The target is the DUF4428 domain-containing protein of Bombilactobacillus mellifer.

Target sequence: MKQCILCHCRLGLVKFKSRAGWVCKQCYALVSLNYTQTITNLDWPQLQALYHQQTARQTLEPQEFVITRRINQYILLDDTHQLLCLPNNVKFSGAELAPEYFQYHMLRQSYLEQQTRTQASLVCKNIIVQLKFQDTATVQQRAIVLVPKPIDIHSLIYATQLKVAHQLLATLHQIATPS

Starting minibinder: MEIRRFSLTDEDGEVYTITAEVDEFEDEYGPVLFLSNVLVEEENAYLDSAYVRIGKLATFYNFQGDVIEATIEELN

Structure prediction before any mutation:
Amino acid sequence: MKQCILCHCRLGLVKFKSRAGWVCKQCYALVSLNYTQTITNLDWPQLQALYHQQTARQTLEPQEFVITRRINQYILLDDTHQLLCLPNNVKFSGAELAPEYFQYHMLRQSYLEQQTRTQASLVCKNIIVQLKFQDTATVQQRAIVLVPKPIDIHSLIYATQLKVAHQLLATLHQIATPS
Amino acid sequence: MEIRRFSLTDEDGEVYTITAEVDEFEDEYGPVLFLSNVLVEEENAYLDSAYVRIGKLATFYNFQGDVIEATIEELN
Repeated sequence: MKQCILCHCRLGLVKFKSRAGWVCKQCYALVSLNYTQTITNLDWPQLQALYHQQTARQTLEPQEFVITRRINQYILLDDTHQLLCLPNNVKFSGAELAPEYFQYHMLRQSYLEQQTRTQASLVCKNIIVQLKFQDTATVQQRAIVLVPKPIDIHSLIYATQLKVAHQLLATLHQIATPS
Repeated sequence: MEIRRFSLTDEDGEVYTITAEVDEFEDEYGPVLFLSNVLVEEENAYLDSAYVRIGKLATFYNFQGDVIEATIEELN
């Protein structure tokens, strides 16, 4: 029987790994600073410090990010505070990237970007959703990579991932439109 | 598009219930389901989307990209 290293509760299916062991969802919200960082590379002293600090903070301040919508783990949205979260998980990158937060009004553009290659009579395309954010003069660009390398456009994976890409774009366009 | 329920059995034999949006299709090895917005009901917690085959081992990822494996069966 496995237990969370911080609260010692019985671990469920959704658990998060650190250098010191597995952490439950409830403790992850605390030690990830409400999903603003990952814990993959945190050791025991770092986790203990965050746990104690956030436990004290939780009794004094309310949490600031409330997930109201999501598209899998590609984006999380807080419509109450008009914040978009890019989790930047390592599923396809192989490198740990910290989650990032942007206000809806910073999102200036989102669009589908595809590279096309023809190999042995097969038309192949990748699938990337590009986001451009601007706050005053600074422009920042981020990519949501759904299909990193071109694959056969007739494949089942291409069809499903393209559908998700269009769902992402529709949602991103909606939050960028003031009404 | 349609929301369906499944059971997941982890490596320790513990059973969980998930709800997910399902896109169904078939390849040369049989039916394949694409699960989206995967909610683990007992935990009120989400996993990333996954391609699964009923009765087989499925691989899921959490928010930070940790691998979570379980055998999946559909609930009626």

All structures and binding effects here are computed predictions, and none has been measured.

What is the predicted binding consequence of swapping the binder's aspartate 48 to asparagine and glutamine 64 to asparagine? Improvement. In its loop, Asn64 keeps glutamine's contacts, including hydrogen bonds to the target's Lys17, Tyr28, Ile39 and Thr40, and adds a backbone bond to Thr40. Asn48 still bonds to target Gln73 and now touches Asn72, but gives up a salt bridge to Lys91. The pose shifts, also breaking bridges to target Lys2 and Arg10. Neither swap can take sole credit, and both enter the parent sequence, the best design so far.

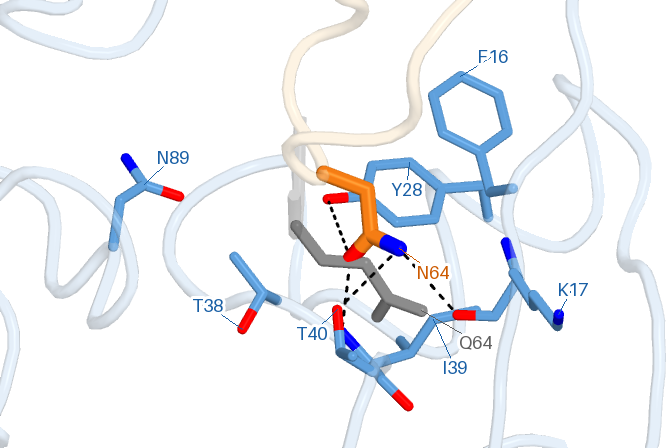
Glutamine 64 to asparagine near target Phe16, Tyr28 and Thr40, with the old side chain gray, the new one orange and target residues blue. The close-ups each come from a single predicted structure, whose polar contacts are dashed; the text counts only contacts that most of the models share.

Is the variant with glutamate 43 to aspartate and aspartate 66 to lysine predicted to bind better? No, far worse, with no reliable pose. In the parent, Glu43 bonds to the backbone of target Leu13 and Val14, which a shorter acid may not reach. Asp66 bonds to the backbone of target Lys17, where another lysine might be repelled.

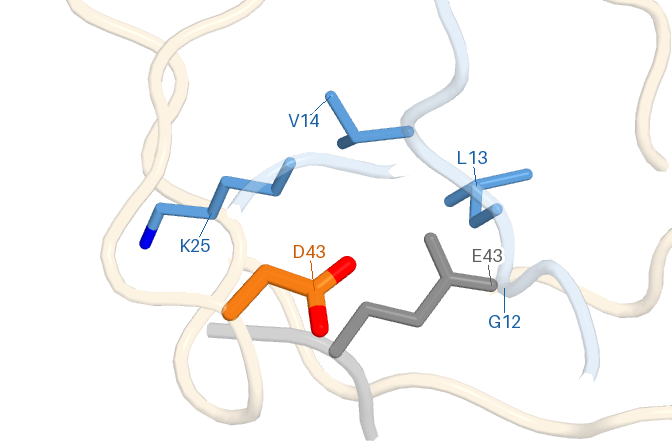
Glutamate 43 to aspartate beside target Gly12, Leu13, Val14 and Lys25.

Can asparagine 44 to aspartate, with tyrosine 61 to phenylalanine, out-bind the parent sequence? Yes, it is predicted to. Loop residue 44 keeps its backbone bond to target Lys25, and its new negative charge adds a salt bridge to that lysine. Tyr61 only grazed target Lys91 and Phe61 makes no lasting contact, so the bridge is the likelier cause. Both swaps are kept.

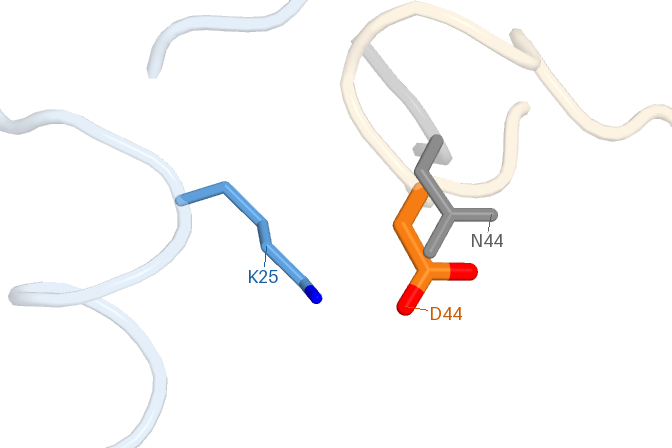
Asparagine 44 to aspartate beside target Lys25.

What do tyrosine 46 to glutamate and tyrosine 51 to alanine bring to predicted binding? Improvement. Residue 46 only brushes target Val14 and Arg70 in either form. Tyr51, on a strand, lay against the target helix from Leu156 to Lys163. Ala51 still touches Leu156 and gains a backbone bond to Thr160, while the binder's Phe25 and Val32 pick up contacts on that helix. Removing the ring may let the sheet settle closer. Both swaps carry forward.

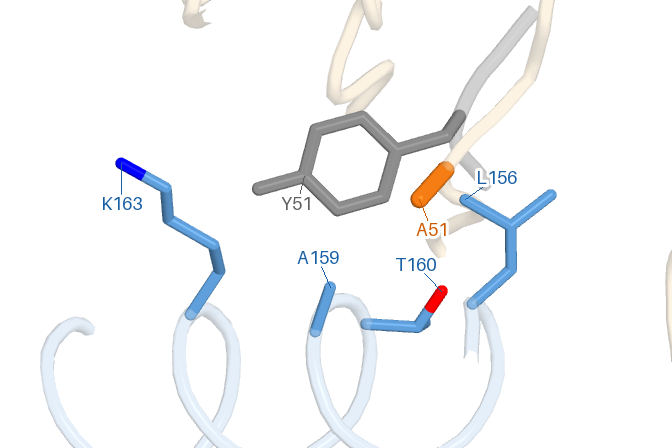
Tyrosine 51 to alanine against target Leu156, Ala159, Thr160 and Lys163.

Are asparagine 48 to aspartate and asparagine 64 to glutamine predicted to make the better binder? No, a worse one, so the parent stays. Asp48 makes the same contacts as Asn48, but Gln64 loses the hydrogen bonds to target Tyr28 and Thr40. Glutamine bonded to both in the starting design, so the shorter amide may simply fit the present pose better.

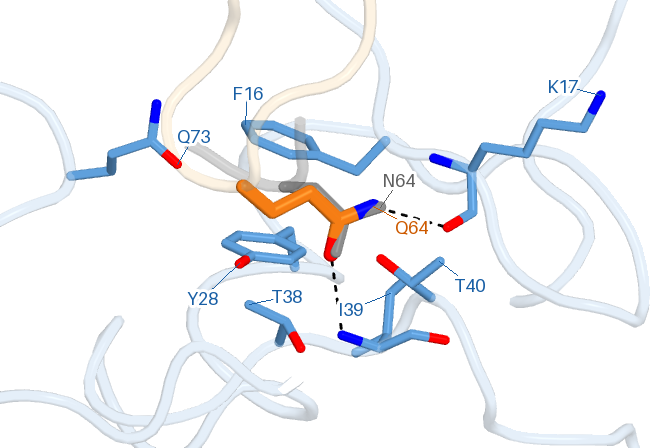
Asparagine 64 to glutamine near target Phe16, Tyr28 and Thr40.

Can alanine 45 to isoleucine plus glutamate 46 to alanine beat the parent? No, the prediction falls far short and gives no dependable pose. Ala45 rests on target Val14, where a branched side chain may not fit. Removing the acid near target Arg70 could also matter.

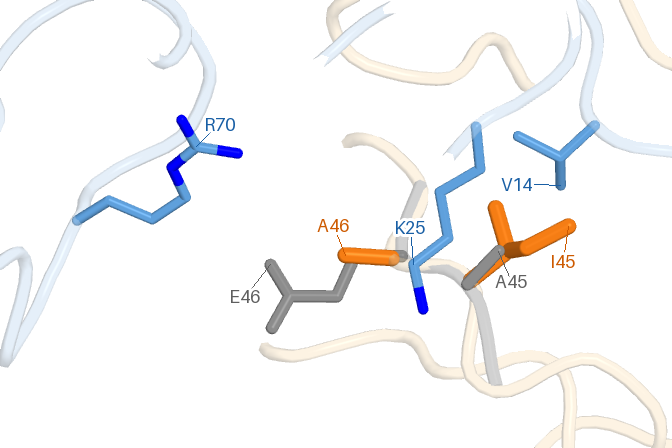
Alanine 45 to isoleucine and glutamate 46 to alanine, overlaid on the parent's pose near target Val14, Lys25 and Arg70.

What is the predicted effect of glutamate 43 to lysine and glutamate 46 to arginine? A steep decline, with no trustworthy pose. Lysine cannot accept hydrogen bonds from the target backbone as glutamate can. Both swaps also bring positive charge to a loop facing target Lys25 and Arg70, so repulsion is plausible.

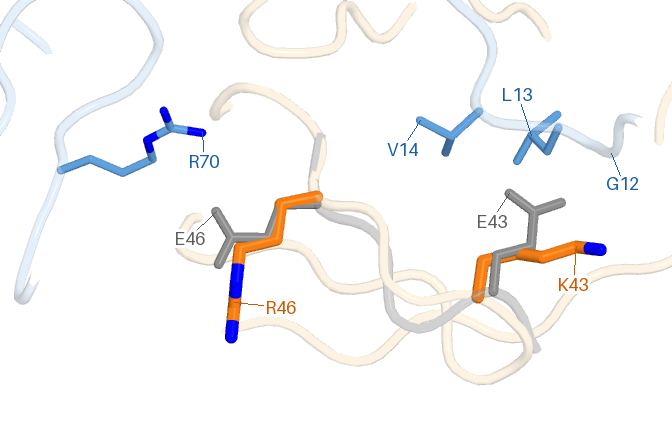
Glutamate 43 to lysine and glutamate 46 to arginine, overlaid on the parent's pose near target Leu13, Val14 and Arg70.

Is the variant with glutamate 46 to asparagine and asparagine 62 to isoleucine expected to bind better? No, far worse. On its strand, Ile62 still touches target Phe16, but its nonpolar side chain cannot replace the hydrogen bond to the backbone of target Lys15. Asn46 loses a faint contact with target Arg70, and binder Phe34 leaves target Val164 and Gln167.

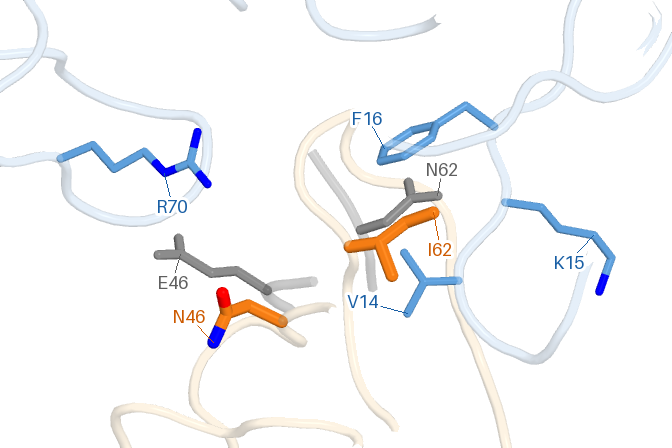
Asparagine 62 to isoleucine and glutamate 46 to asparagine near target Val14, Lys15, Phe16 and Arg70.

Can arginine 53 to phenylalanine with asparagine 62 to glutamine out-bind the parent? No, it is predicted to fall well short. Residue 53 merely skims target Leu156 either way. Gln62 loses both the bond to target Lys15 and the packing on Phe16. With the previous round, this suggests that position 62 needs both asparagine's polarity and its length.

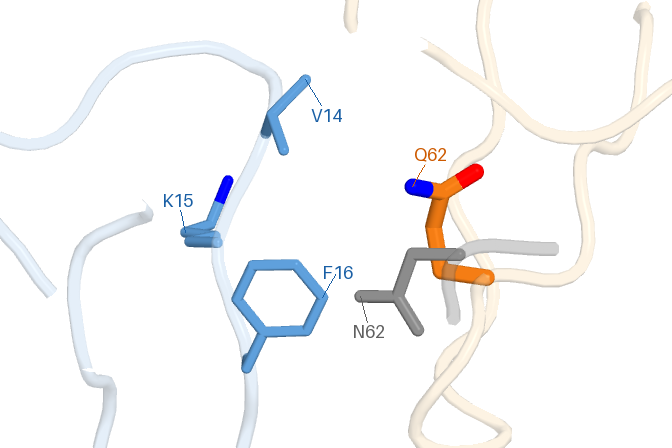
Asparagine 62 to glutamine beside target Val14, Lys15 and Phe16.

What follows for predicted binding from valine 32 to glutamate and aspartate 44 to glutamate? A large decline. Glu44 keeps the backbone bond to target Lys25 but loses the salt bridge, so charge alone seems insufficient. Glu32 sets an acid against the target's nonpolar Leu156, and nearby contacts with target Ala159 and Gln167 disappear.

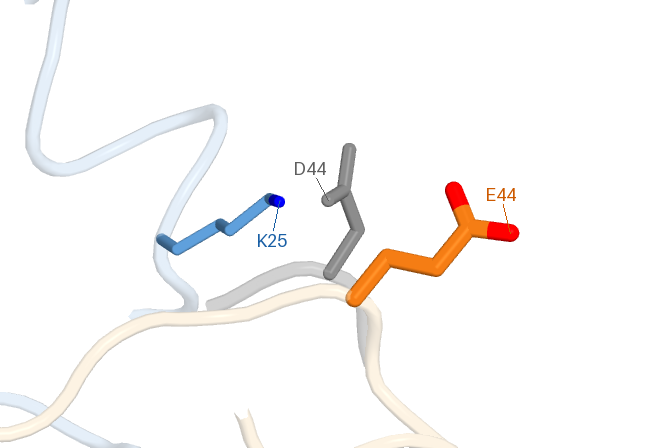
Aspartate 44 to glutamate beside target Lys25.

Are glutamate 43 to isoleucine and glutamate 46 to glutamine predicted to give the better binder? No, a much worse one, whose placement is uncertain. Isoleucine might pack on target Leu13, but its side chain cannot make Glu43's hydrogen bonds. Gln46 removes another negative charge from the loop.

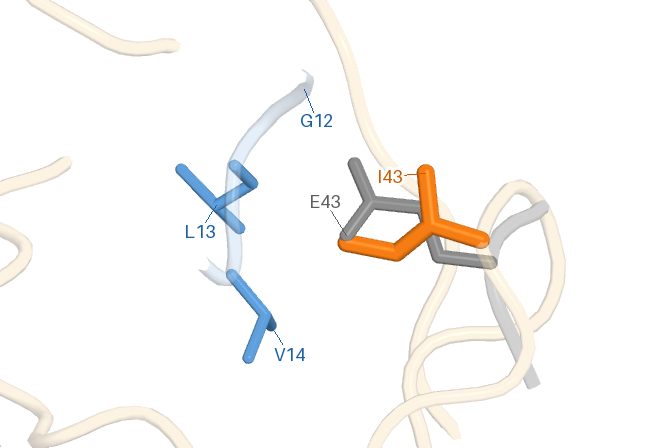
Glutamate 43 to isoleucine, overlaid on the parent's pose beside target Gly12, Leu13 and Val14.

Can alanine 45 to lysine and glutamate 46 to serine outdo the parent? No, predicted binding is far weaker and no convincing pose emerges. Like isoleucine, lysine may crowd the spot on target Val14. Both rounds also remove Glu46, however, so size at 45 remains only a suspect.

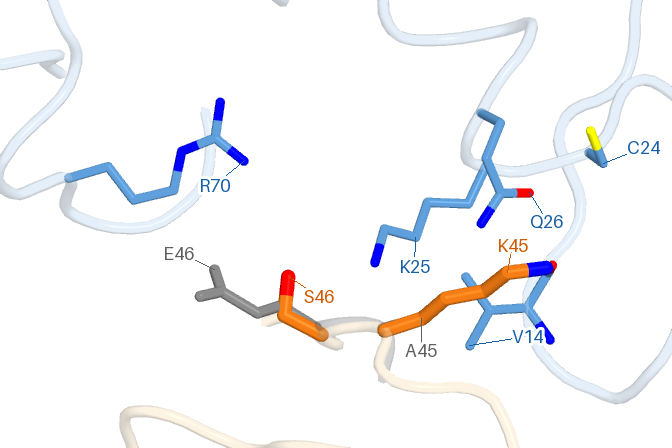
Alanine 45 to lysine and glutamate 46 to serine, overlaid on the parent's pose near target Val14, Lys25 and Arg70.

What is the predicted consequence of glutamate 28 to aspartate and alanine 50 to aspartate? A sharp decline. Residue 28 has no steady target contact in either form, and Asp50 loses only alanine's light touch on target Thr160. These changes explain little, though binder Phe25, Val32 and Phe34 each lose a contact with the target helix, hinting at a disturbed sheet.

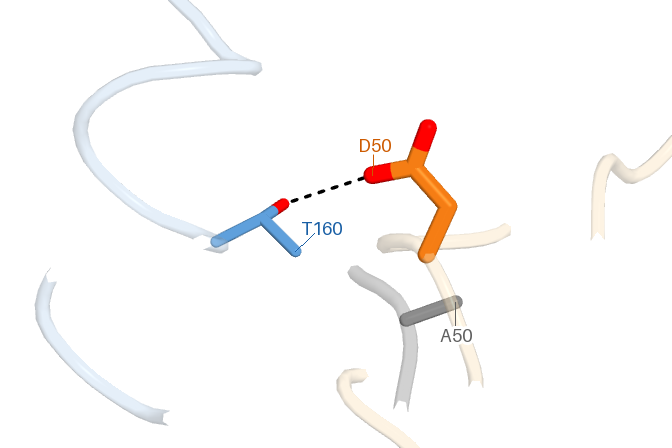
Alanine 50 to aspartate near target Thr160.

Is the variant with phenylalanine 34 to tryptophan and asparagine 64 to glutamine modelled as the better binder? No, as far worse. Phe34, on a strand, covers target Thr160, Lys163, Val164 and Gln167. Trp34 loses Val164 and Gln167, perhaps because its ring is too large to seat well. Gln64 again lacks the bonds to target Thr40.

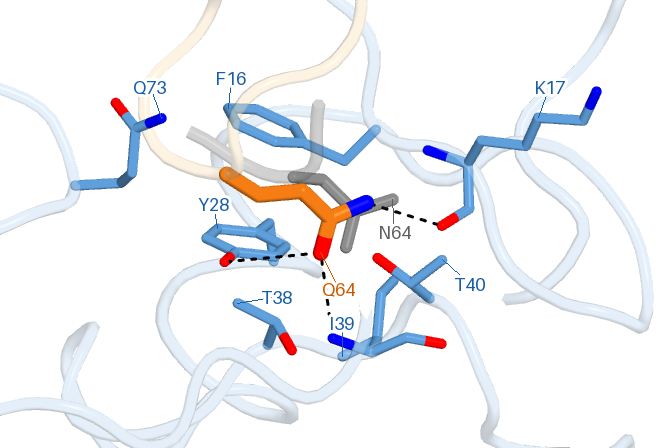
Asparagine 64 to glutamine among target Lys17, Tyr28, Ile39 and Thr40.

Can tyrosine 16 to histidine with phenylalanine 34 to tyrosine out-bind the parent? No, they are predicted to be about level, and the parent stays. His16 keeps target Leu13 but loses Gly12. Tyr34 retains most of phenylalanine's packing and hydrogen-bonds to target Gln167, suggesting there is room for a hydroxyl.

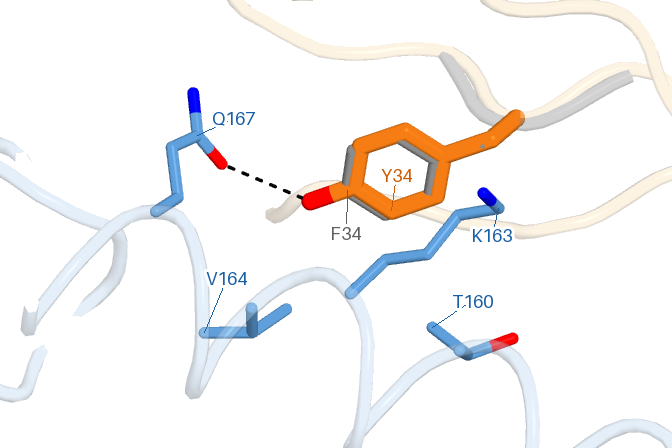
Phenylalanine 34 to tyrosine against target Thr160, Lys163, Val164 and Gln167.

What do glutamate 43 to serine and asparagine 64 to isoleucine mean for predicted binding? A large decline, without a credible pose. Serine is probably too short to reach the target backbone at Leu13 and Val14, and isoleucine has no amide to offer target Tyr28 and Thr40. Either loss could be responsible.

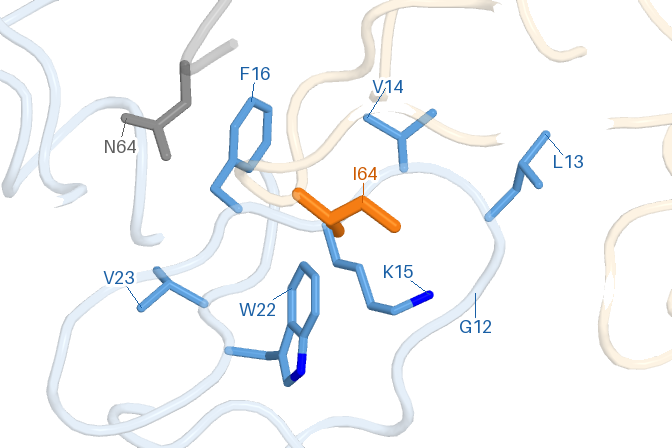
Asparagine 64 to isoleucine, overlaid on the parent's pose, with target Val14, Lys15, Phe16 and Trp22 among the residues drawn.

The best design overall is the parent from the fourth round, carrying Asp44, Glu46, Asn48, Ala51, Phe61 and Asn64. It is predicted to bind far better than the start, through a confidently modelled interface.

Final sequence: MEIRRFSLTDEDGEVYTITAEVDEFEDEYGPVLFLSNVLVEEEDAELNSAAVRIGKLATFFNFNGDVIEATIEELN

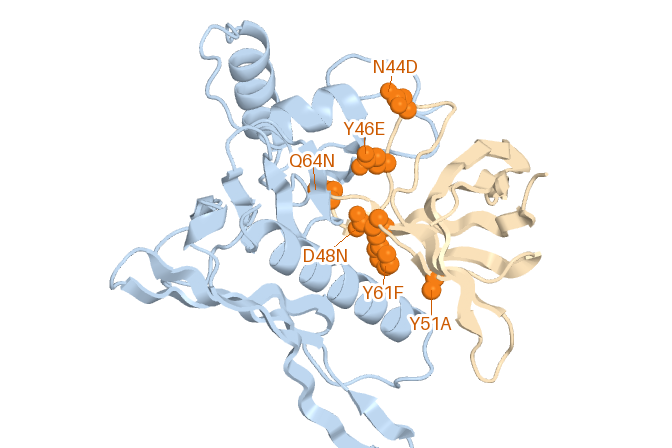
The final complex, with the target pale blue, the binder pale orange and side chains that differ from the start as orange spheres.

Every swap was tried in a pair, so the preferences at single positions are inferences. Along the target's stretch from Gly12 to Lys17, the predictions favor side chains that bond to its backbone: binder Glu43, Asn62 and Asp66. They also favor Asn64 by target Tyr28 and Thr40, Asp44 for the bridge to target Lys25, and a small Ala45 on target Val14. Glu46 makes little contact, but is best retained, since every variant replacing it fares far worse.

Against the target helix from Leu156 to Gln167, the predictions favor nonpolar packing from binder Phe25 and Val32, a small Ala51, and phenylalanine or tyrosine at 34. They disfavor tryptophan at 34, acids at 32 or 50, positive charge in the binder's loop from 43 to 46, and changes to the length or polarity of its hydrogen-bonding side chains at 43, 44, 62 and 64.